The starting design is a 94-residue helical minibinder set against the CdiA-CT RNase A domain-containing protein of Nocardiopsaceae bacterium YIM 96095. Structures and binding effects alike are computed predictions, not measurements.

Target: MGGHTLDRHVGKDVEWLRRRAERDDLPQASSFTDQRTAEIAISNSLARNQNRIDNWINDADDAGQLVISKDPAGGNVGPIVRRDGSVKDGRKVTIVLRKDPNSDTGYRVHTAYPDK

Starting design: ESAEALLRDFLRFARLIARARDRASGDLRRAFDDFYDRTEAALDRGLSTEALRRLFADYDDDSEVVSNLANVDPDDPDDREAWRLLRALRRRAQ

Folding the sequences together gives this model.
């Protein structure tokens, strides 16, 4: 799994996320609890969305990225720090996919993070 | 900020929104296309605080458009600029 941008979304604690949200004026910052949690949540979401992914991959005229937005994760996968300072459990996952002809599946996970 | 600077920033923002739309698929592409149409409507009315307020009325931090733009790829200058401009324009709408 070539999740190079996942580093900022894995294993970050609330204080780190709060500083990032403040520094970059983000509406929220979130992180999976750890790498294993991220892998399980992402794999489960990809499996649930396999038909959408297949349709998108097989549409050769669609060069855009696919976003699986706010897909239920079945449990808390990591904290979300909101701009207003509140901390929420991330019980959904958002995944951004890009087509990648060099991968066996034809796509890669560009980024993913817990969501609400 | 001068009217000329606002117009220049808004036109750059609209172009970045169109690029985001063109790079997106499915529901996200439709969301960006809808937002892009709203940027055109704001230009047609003339860029006032009220026009900007209308533009952002349905686009809070949890909307697909804003949440996607906030997930800035630090290596992509267009992502960085789109987020910067969104924040600046929302401040003017307040």
């Amino acid at each position: 799994m070539g999740g190079h941008t996942l580093d900022r979304h894995v294993g970050k604690d609330v204080e780190w996320l709060r500083r990032r949200a403040e520094r970059d004026d983000l509406p929220q910052a979130s992180s999976f609890t750890d790498q294993r949690t991220a892998e399980i949540a992402i794999s489960n979401s990809l499996a649930r969305n396999q038909n959408r992914i297949d349709n998108w991959i097989n549409d050769a005229d669609d060069a855009g990225q696919l976003v699986i937005s706010k897909d239920p994760a079945g449990g808390n996968v990591g904290p979300i720090v909101r701009r207003d300072g509140s901390v929420k459990d991330g019980r959904k996952v958002t995944i951004v996919l890009r087509k990648d002809p060099n991968s066996d599946t034809g796509y890669r996970v560009h980024t993913a993070y817990p969501d609400k | 900020e001068s009217a000329e600077a606002l117009l220049r920033d808004f036109l750059r923002f609209a172009r970045l929104i169109a690029r985001a739309r063109d790079r997106a698929s499915g529901d996200l592409r439709r969301a960006f296309d809808d937002f892009y149409d709203r940027t055109e409507a704001a230009l047609d009315r003339g860029l006032s605080t009220e026009a900007l307020r209308r533009l952002f009325a349905d686009y809070d931090d949890d909307s697909e458009v804003v949440s996607n733009l906030a997930n800035v790829d630090p290596d992509d200058p267009d992502d960085r600029e789109a987020w910067r401009l969104l924040r600046a324009l929302r401040r003017r709408a307040q």

The binder's Arg23 and Ser25 pair backbones with target Gln65, and its Leu28 rests on Val67. A binder loop carrying Asp61 and Asp62 forms salt bridges with the target's Arg82, Arg83 and Lys116. From the fourth and fifth helices, binder Ala70 and Trp83 lie against target Pro27, and binder Asn71 against Tyr113. All mutations are in the binder, each mutant being built from and compared with the running best.

Q: Do Asp62→Tyr and Trp83→Tyr favour or disfavour binding?

A: They are predicted to disfavour it strongly, leaving no reliable pose. Tyrosine cannot replace the aspartate's salt bridges to target Arg82 and Lys116, and offers less surface than tryptophan to target Leu26 and Pro27. Either loss could matter.

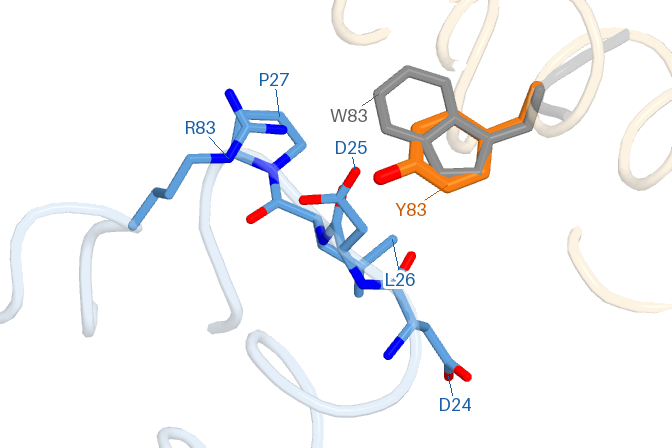
Trp83→Tyr overlaid on the earlier pose near target Leu26 and Pro27, with the old side chain gray, the new one orange and target residues blue. Here and below, any dashes link polar atoms that lie close in one sampled model; the text counts only contacts that most of the models share.

Q: Do Asp61→Glu and Asp62→Lys weaken binding?

A: Yes, severely, in the model, and the binder's placement becomes uncertain. Lysine brings positive charge to where target Arg82 and Lys116 had an acidic partner. Glutamate stays negative but may be too long to fit by target Pro27 and Arg83.

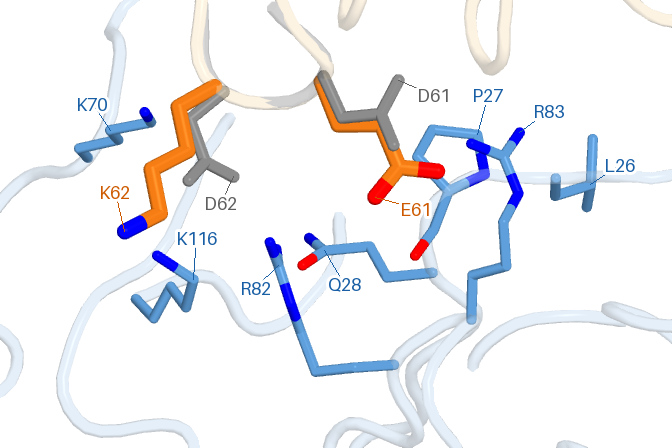
Asp61→Glu and Asp62→Lys overlaid on the earlier pose near target Arg82, Arg83 and Lys116.

Q: May I ask whether Arg23→Gln and Asn68→Phe reduce the binder's hold?

A: No, the predicted hold becomes firmer, and this mutant is the new running best. Gln23 keeps the backbone bond to target Gln65, though binder Ser25 loses a side-chain bond there. Where asparagine only grazed target Val67, phenylalanine packs against it, a nonpolar match that plausibly explains the gain.

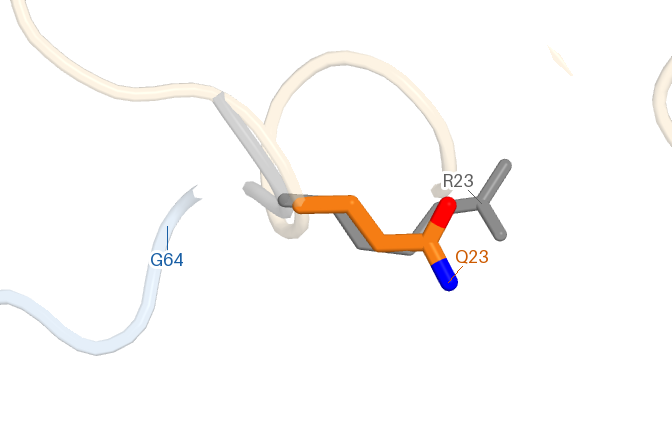
Arg23→Gln beside target Gly64.

Q: With Asn71→Trp and Asp75→Tyr, is binding tightened or loosened?

A: Greatly loosened, by the look of the prediction, which finds no convincing pose. Tryptophan may be too bulky for asparagine's place against target Tyr113, and tyrosine lacks the charge for Asp75's salt bridge to target Arg8.

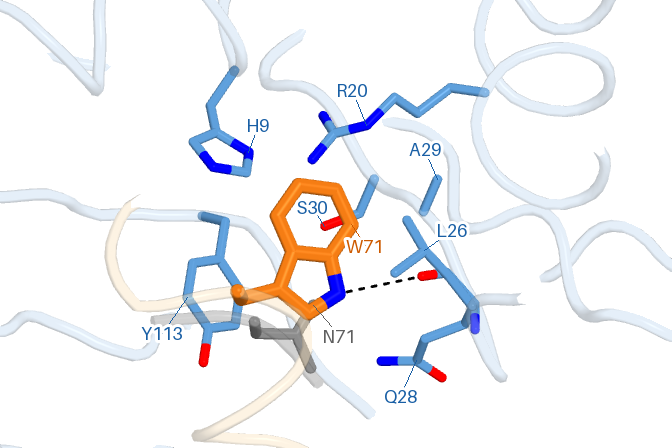
Asn71→Trp near target His9, Gln28 and Tyr113.

Q: Do Asp62→Glu and Ala70→Phe favour or disfavour binding?

A: They heavily disfavour computed binding, and no dependable pose emerges. Glutamate moves the charge that paired with target Lys116 farther out, while a phenyl ring may not fit where alanine's methyl met target Pro27.

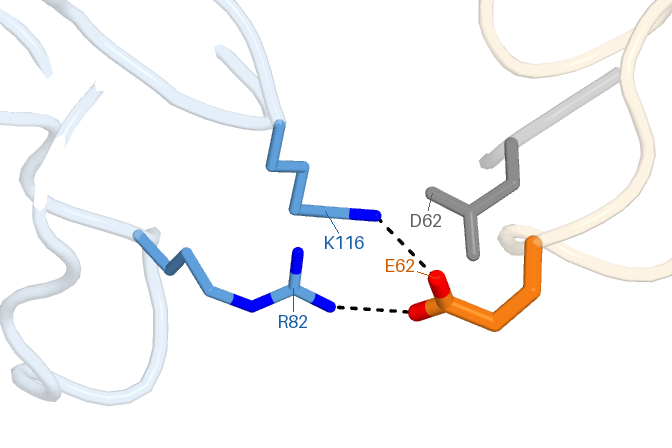
Asp62→Glu near target Arg82 and Lys116.

Q: Do Ser25→Asp and Val72→Leu weaken binding?

A: Yes, predicted binding weakens and the pose shifts. Residue 25 trades serine's contacts with target Asp62, Gly64 and Gln65 for a salt bridge to Arg52, perhaps repelled by the target's aspartate. Leu72 gains a backbone bond to target Arg8, but the binder's Gln23 and Trp83 lose hydrogen bonds and its Asp62 parts from target Lys116.

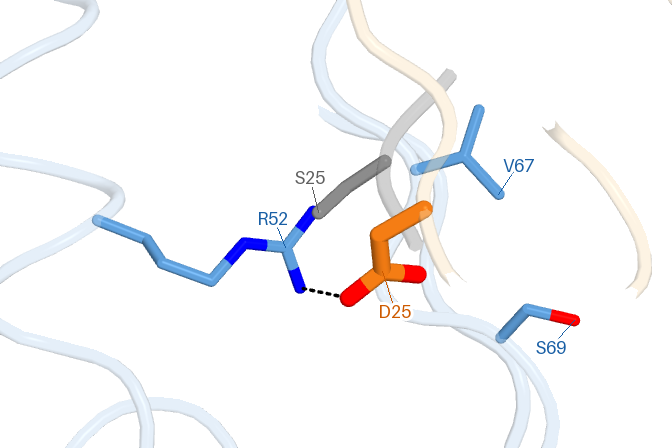
Ser25→Asp near target Arg52, with the old binder overlaid on the new pose.

Q: Do Val72→Leu and Pro74→Thr reduce the hold on the target?

A: No, the modelled hold is about the same, so neither is kept. Leucine, like valine, finds no lasting contact, and threonine only brushes target Arg8, where proline packed. New hydrogen bonds from binder Asp73 to target His9 and Thr111 may compensate.

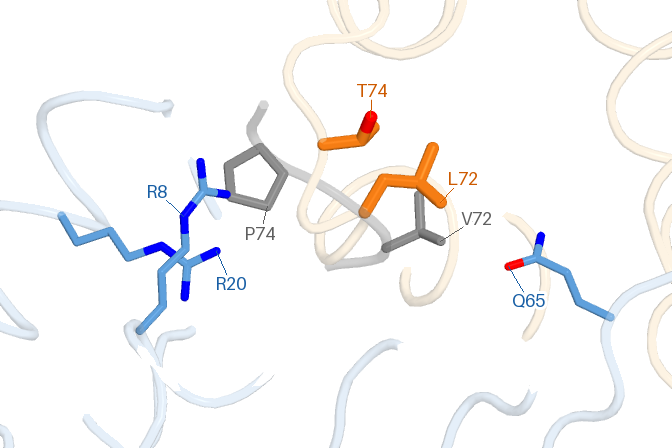
Val72→Leu and Pro74→Thr near target Arg8 and Arg20.

Q: With Pro74→Ala and Trp83→Tyr, is binding tightened or loosened?

A: Seemingly neither, as computed, and the running best stands. Alanine scarcely reaches target Arg8. Tyrosine gives up tryptophan's packing on target Leu26 and Pro27 and bonds to the backbone of Asp25 instead of Asp24. Its tolerance here suggests that changing binder Asp62 was the first mutant's main problem.

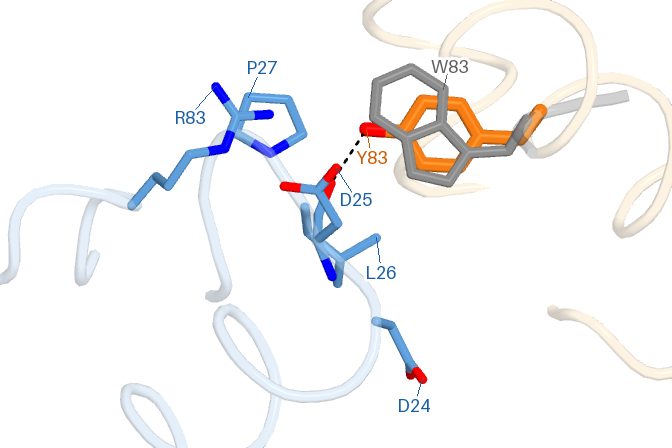
Trp83→Tyr near target Asp24, Asp25, Leu26 and Pro27.

Q: Do Phe68→Arg and Arg87→Trp favour or disfavour binding?

A: They disfavour it sharply in the prediction, with no trustworthy pose. A charged side chain replaces the ring against nonpolar target Val67, and a neutral ring replaces the arginine paired with target Asp25. Both are plausible mismatches.

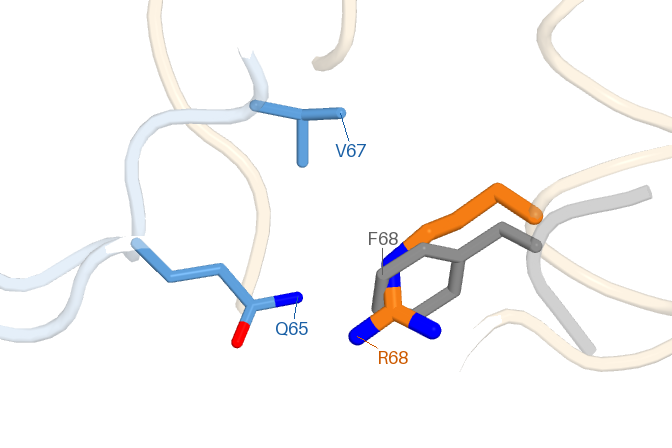
Phe68→Arg near target Gln65 and Val67.

Q: Do Asp61→Glu and Asp73→Tyr weaken binding?

A: Yes, modelled binding weakens and the binder shifts. Despite keeping the charge, glutamate loses aspartate's contacts with target Pro27 and Arg83, suggesting that length matters. Residue 73 switches its hydrogen bond from target Thr5 to Asp24, while binder Trp83 loses its bond to that aspartate's backbone.

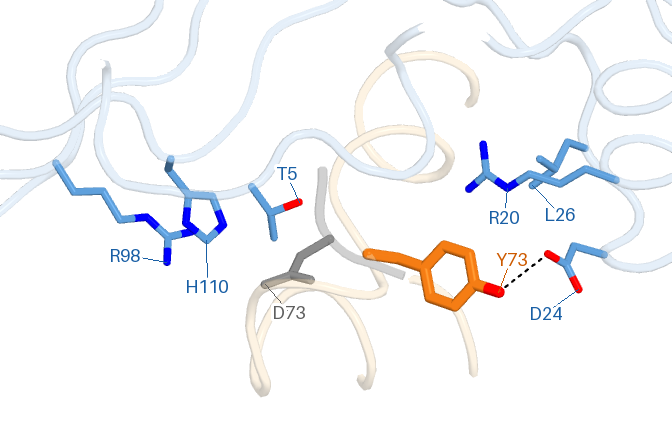
Asp73→Tyr near target Thr5 and Asp24.

Q: Would you say Ser25→Met and Asp62→Gln reduce the hold?

A: Yes, the expected hold is much reduced and the pose is unresolved. Methionine lacks the hydroxyl that bonded to target Asp62 and may crowd target Gly64. Neutral glutamine cannot sustain the salt bridge to target Lys116.

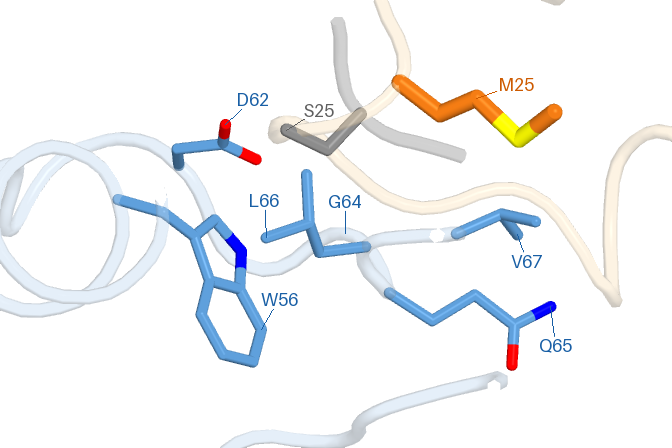
Ser25→Met overlaid on the earlier pose near target Asp62, Gly64 and Gln65.

Q: With Gln23→Val and Ser67→Asp, is binding tightened or loosened?

A: Much loosened, going by the model, which settles on no pose. The contacts do not explain why: Gln23 met target Gln65 through its backbone, and Ser67 had no steady partner. Both new residues are poor helix formers, which may contribute.

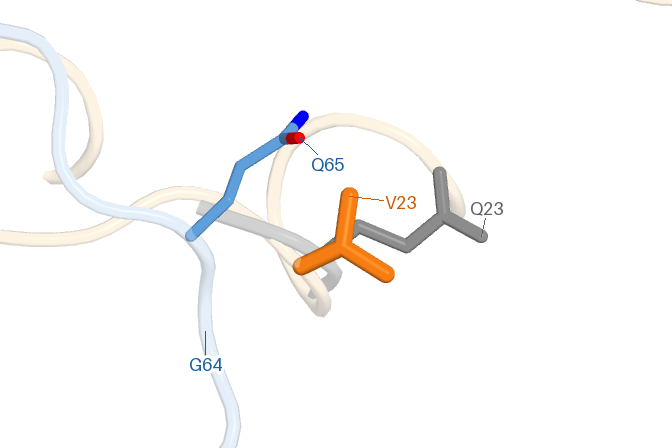
Gln23→Val overlaid on the earlier pose near target Gly64 and Gln65.

Q: Do Ser67→Gln and Val72→Ala favour or disfavour binding?

A: They are predicted to favour it strongly, and this mutant becomes the running best. Glutamine spans a gap that serine did not, packing against target Gln28 and hydrogen-bonding to it. Ala72 and binder Asn71 both gain backbone bonds to target Arg8. The two mutations' shares cannot be separated.

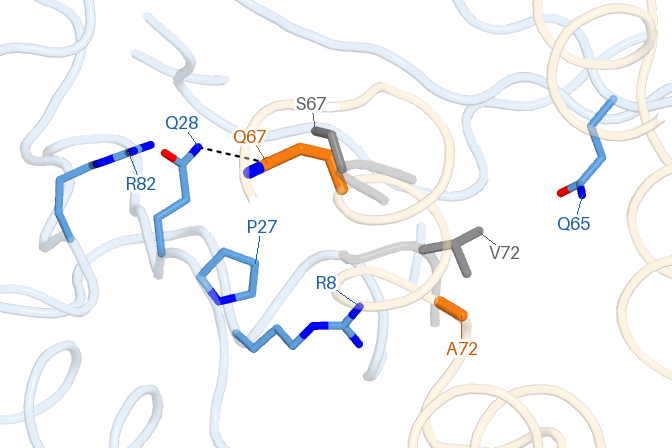
Ser67→Gln and Val72→Ala near target Gln28 and Arg8.

Q: Do Asp61→Asn and Ala93→Leu weaken binding?

A: Yes, drastically, as modelled, and no credible pose remains. Asparagine keeps aspartate's size but lacks the charge that paired with target Arg83. Ala93 had no regular target contact, making the lost salt bridge the likelier cause.

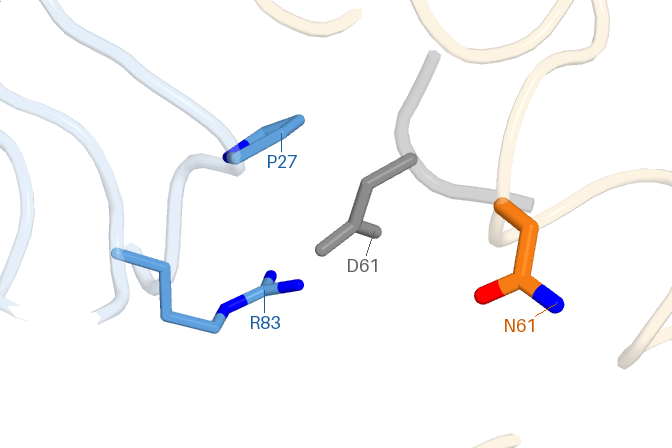
Asp61→Asn overlaid on the earlier pose near target Pro27 and Arg83.

Q: Do Asp62→Leu and Asp73→Glu reduce the binder's hold?

A: Yes, the computed hold falls steeply, without a clear pose. Leucine offers only hydrocarbon to target Arg82 and Lys116, which both paired with the aspartate. Lengthening residue 73 may also disturb its fit against target His110.

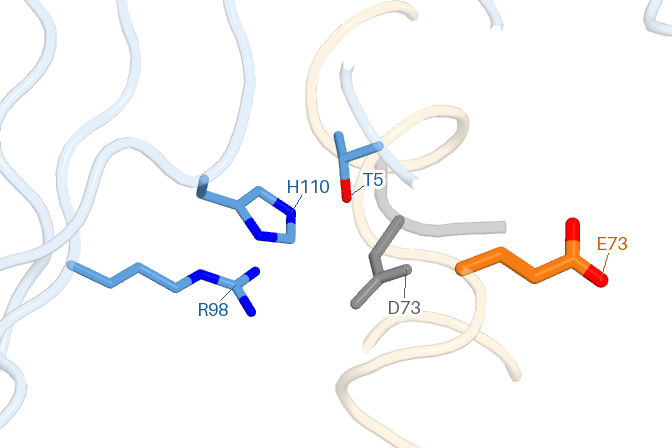
Asp73→Glu near target Thr5, Arg98 and His110.

Q: With Phe68→Val and Pro74→Arg, is binding tightened or loosened?

A: Loosened a great deal, the prediction suggests. Valine loses phenylalanine's packing on target Val67 and Val96, presumably being too short. Where proline rested on target Arg8, arginine brings like charge close to target Arg20, and binder residues 71 and 72 lose their backbone bonds to Arg8.

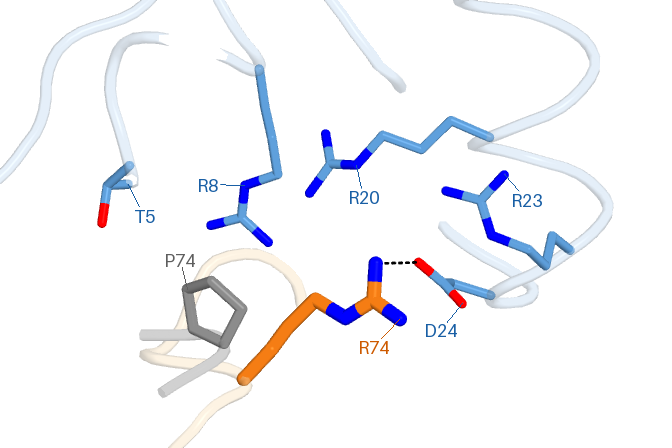
Pro74→Arg near target Arg8 and Arg20.

Q: Do Asp27→Glu and Glu64→Leu favour or disfavour binding?

A: They favour predicted binding, and both join the running best. Neither position had a steady contact; now Glu27 just reaches target Arg52 and Leu64 skims target Ser69, while binder Leu28 regains its packing on target Val67. These light contacts only partly explain the gain.

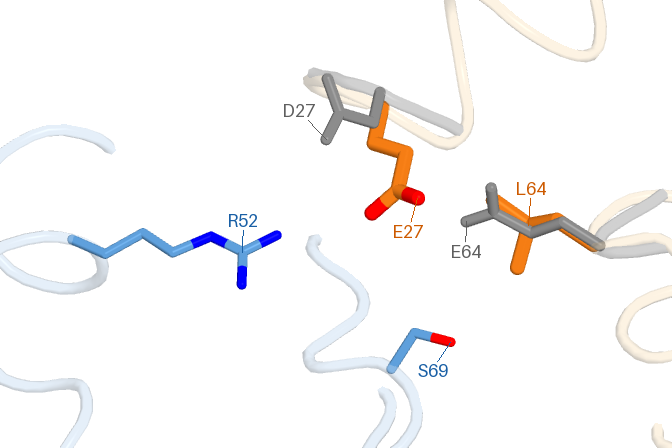
Asp27→Glu and Glu64→Leu near target Arg52 and Ser69.

Q: Do Gln23→Ala and Asp61→Gln weaken binding?

A: Yes, they are predicted to weaken it greatly, and the pose becomes unreliable. Alanine could in principle keep the backbone bond to target Gln65. Glutamine, longer than aspartate and uncharged, seems the poorer fit beside target Pro27 and Arg83.

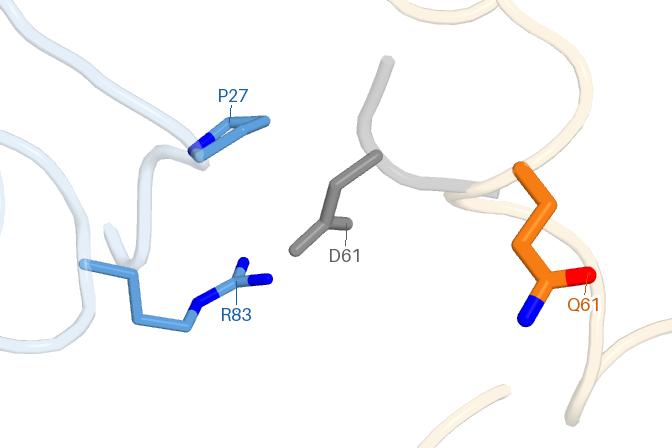
Asp61→Gln overlaid on the earlier pose near target Pro27 and Arg83.

The best design overall carries Arg23→Gln, Asp27→Glu, Glu64→Leu, Ser67→Gln, Asn68→Phe and Val72→Ala. It is predicted to bind far better than the start, with a confidently modelled interface.

Final design: ESAEALLRDFLRFARLIARARDQASGELRRAFDDFYDRTEAALDRGLSTEALRRLFADYDDDSLVVQFLANADPDDPDDREAWRLLRALRRRAQ

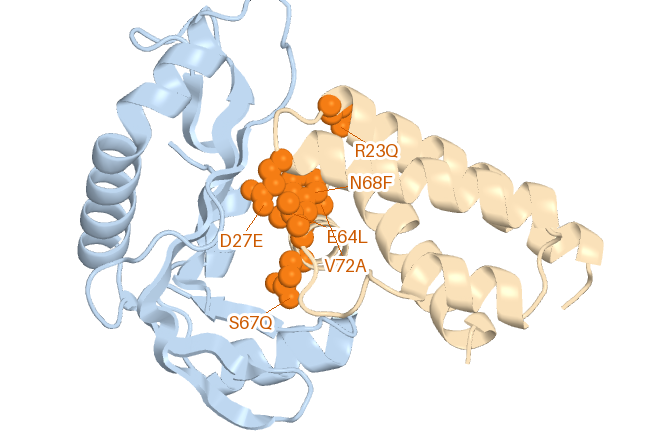
The final complex, with the target pale blue, the binder pale orange and side chains that differ from the start as orange spheres.

Since the mutations came in pairs, preferences at single positions are inferences. The predictions favour aspartates at binder positions 61 and 62, facing the target's Arg82, Arg83 and Lys116. Every mutant altering either fared worse, even with glutamate.

They also favour a large nonpolar side chain at binder 68 against target Val67 and Val96, and glutamine at 67 to reach target Gln28. Serine at 25 suits the target's Asp62 and Gly64 and, with residue 23, pairs backbones with Gln65. Alanine at 70 and an aromatic residue at 83 suit the target loop around Pro27, while Asn71 and Ala72 offer backbone bonds to target Arg8.

The predictions argue against bulky rings at binder 70 and 71, an acidic or long side chain at 25, a short or charged one at 68, and positive charge at 62 or 74, where the target is already basic.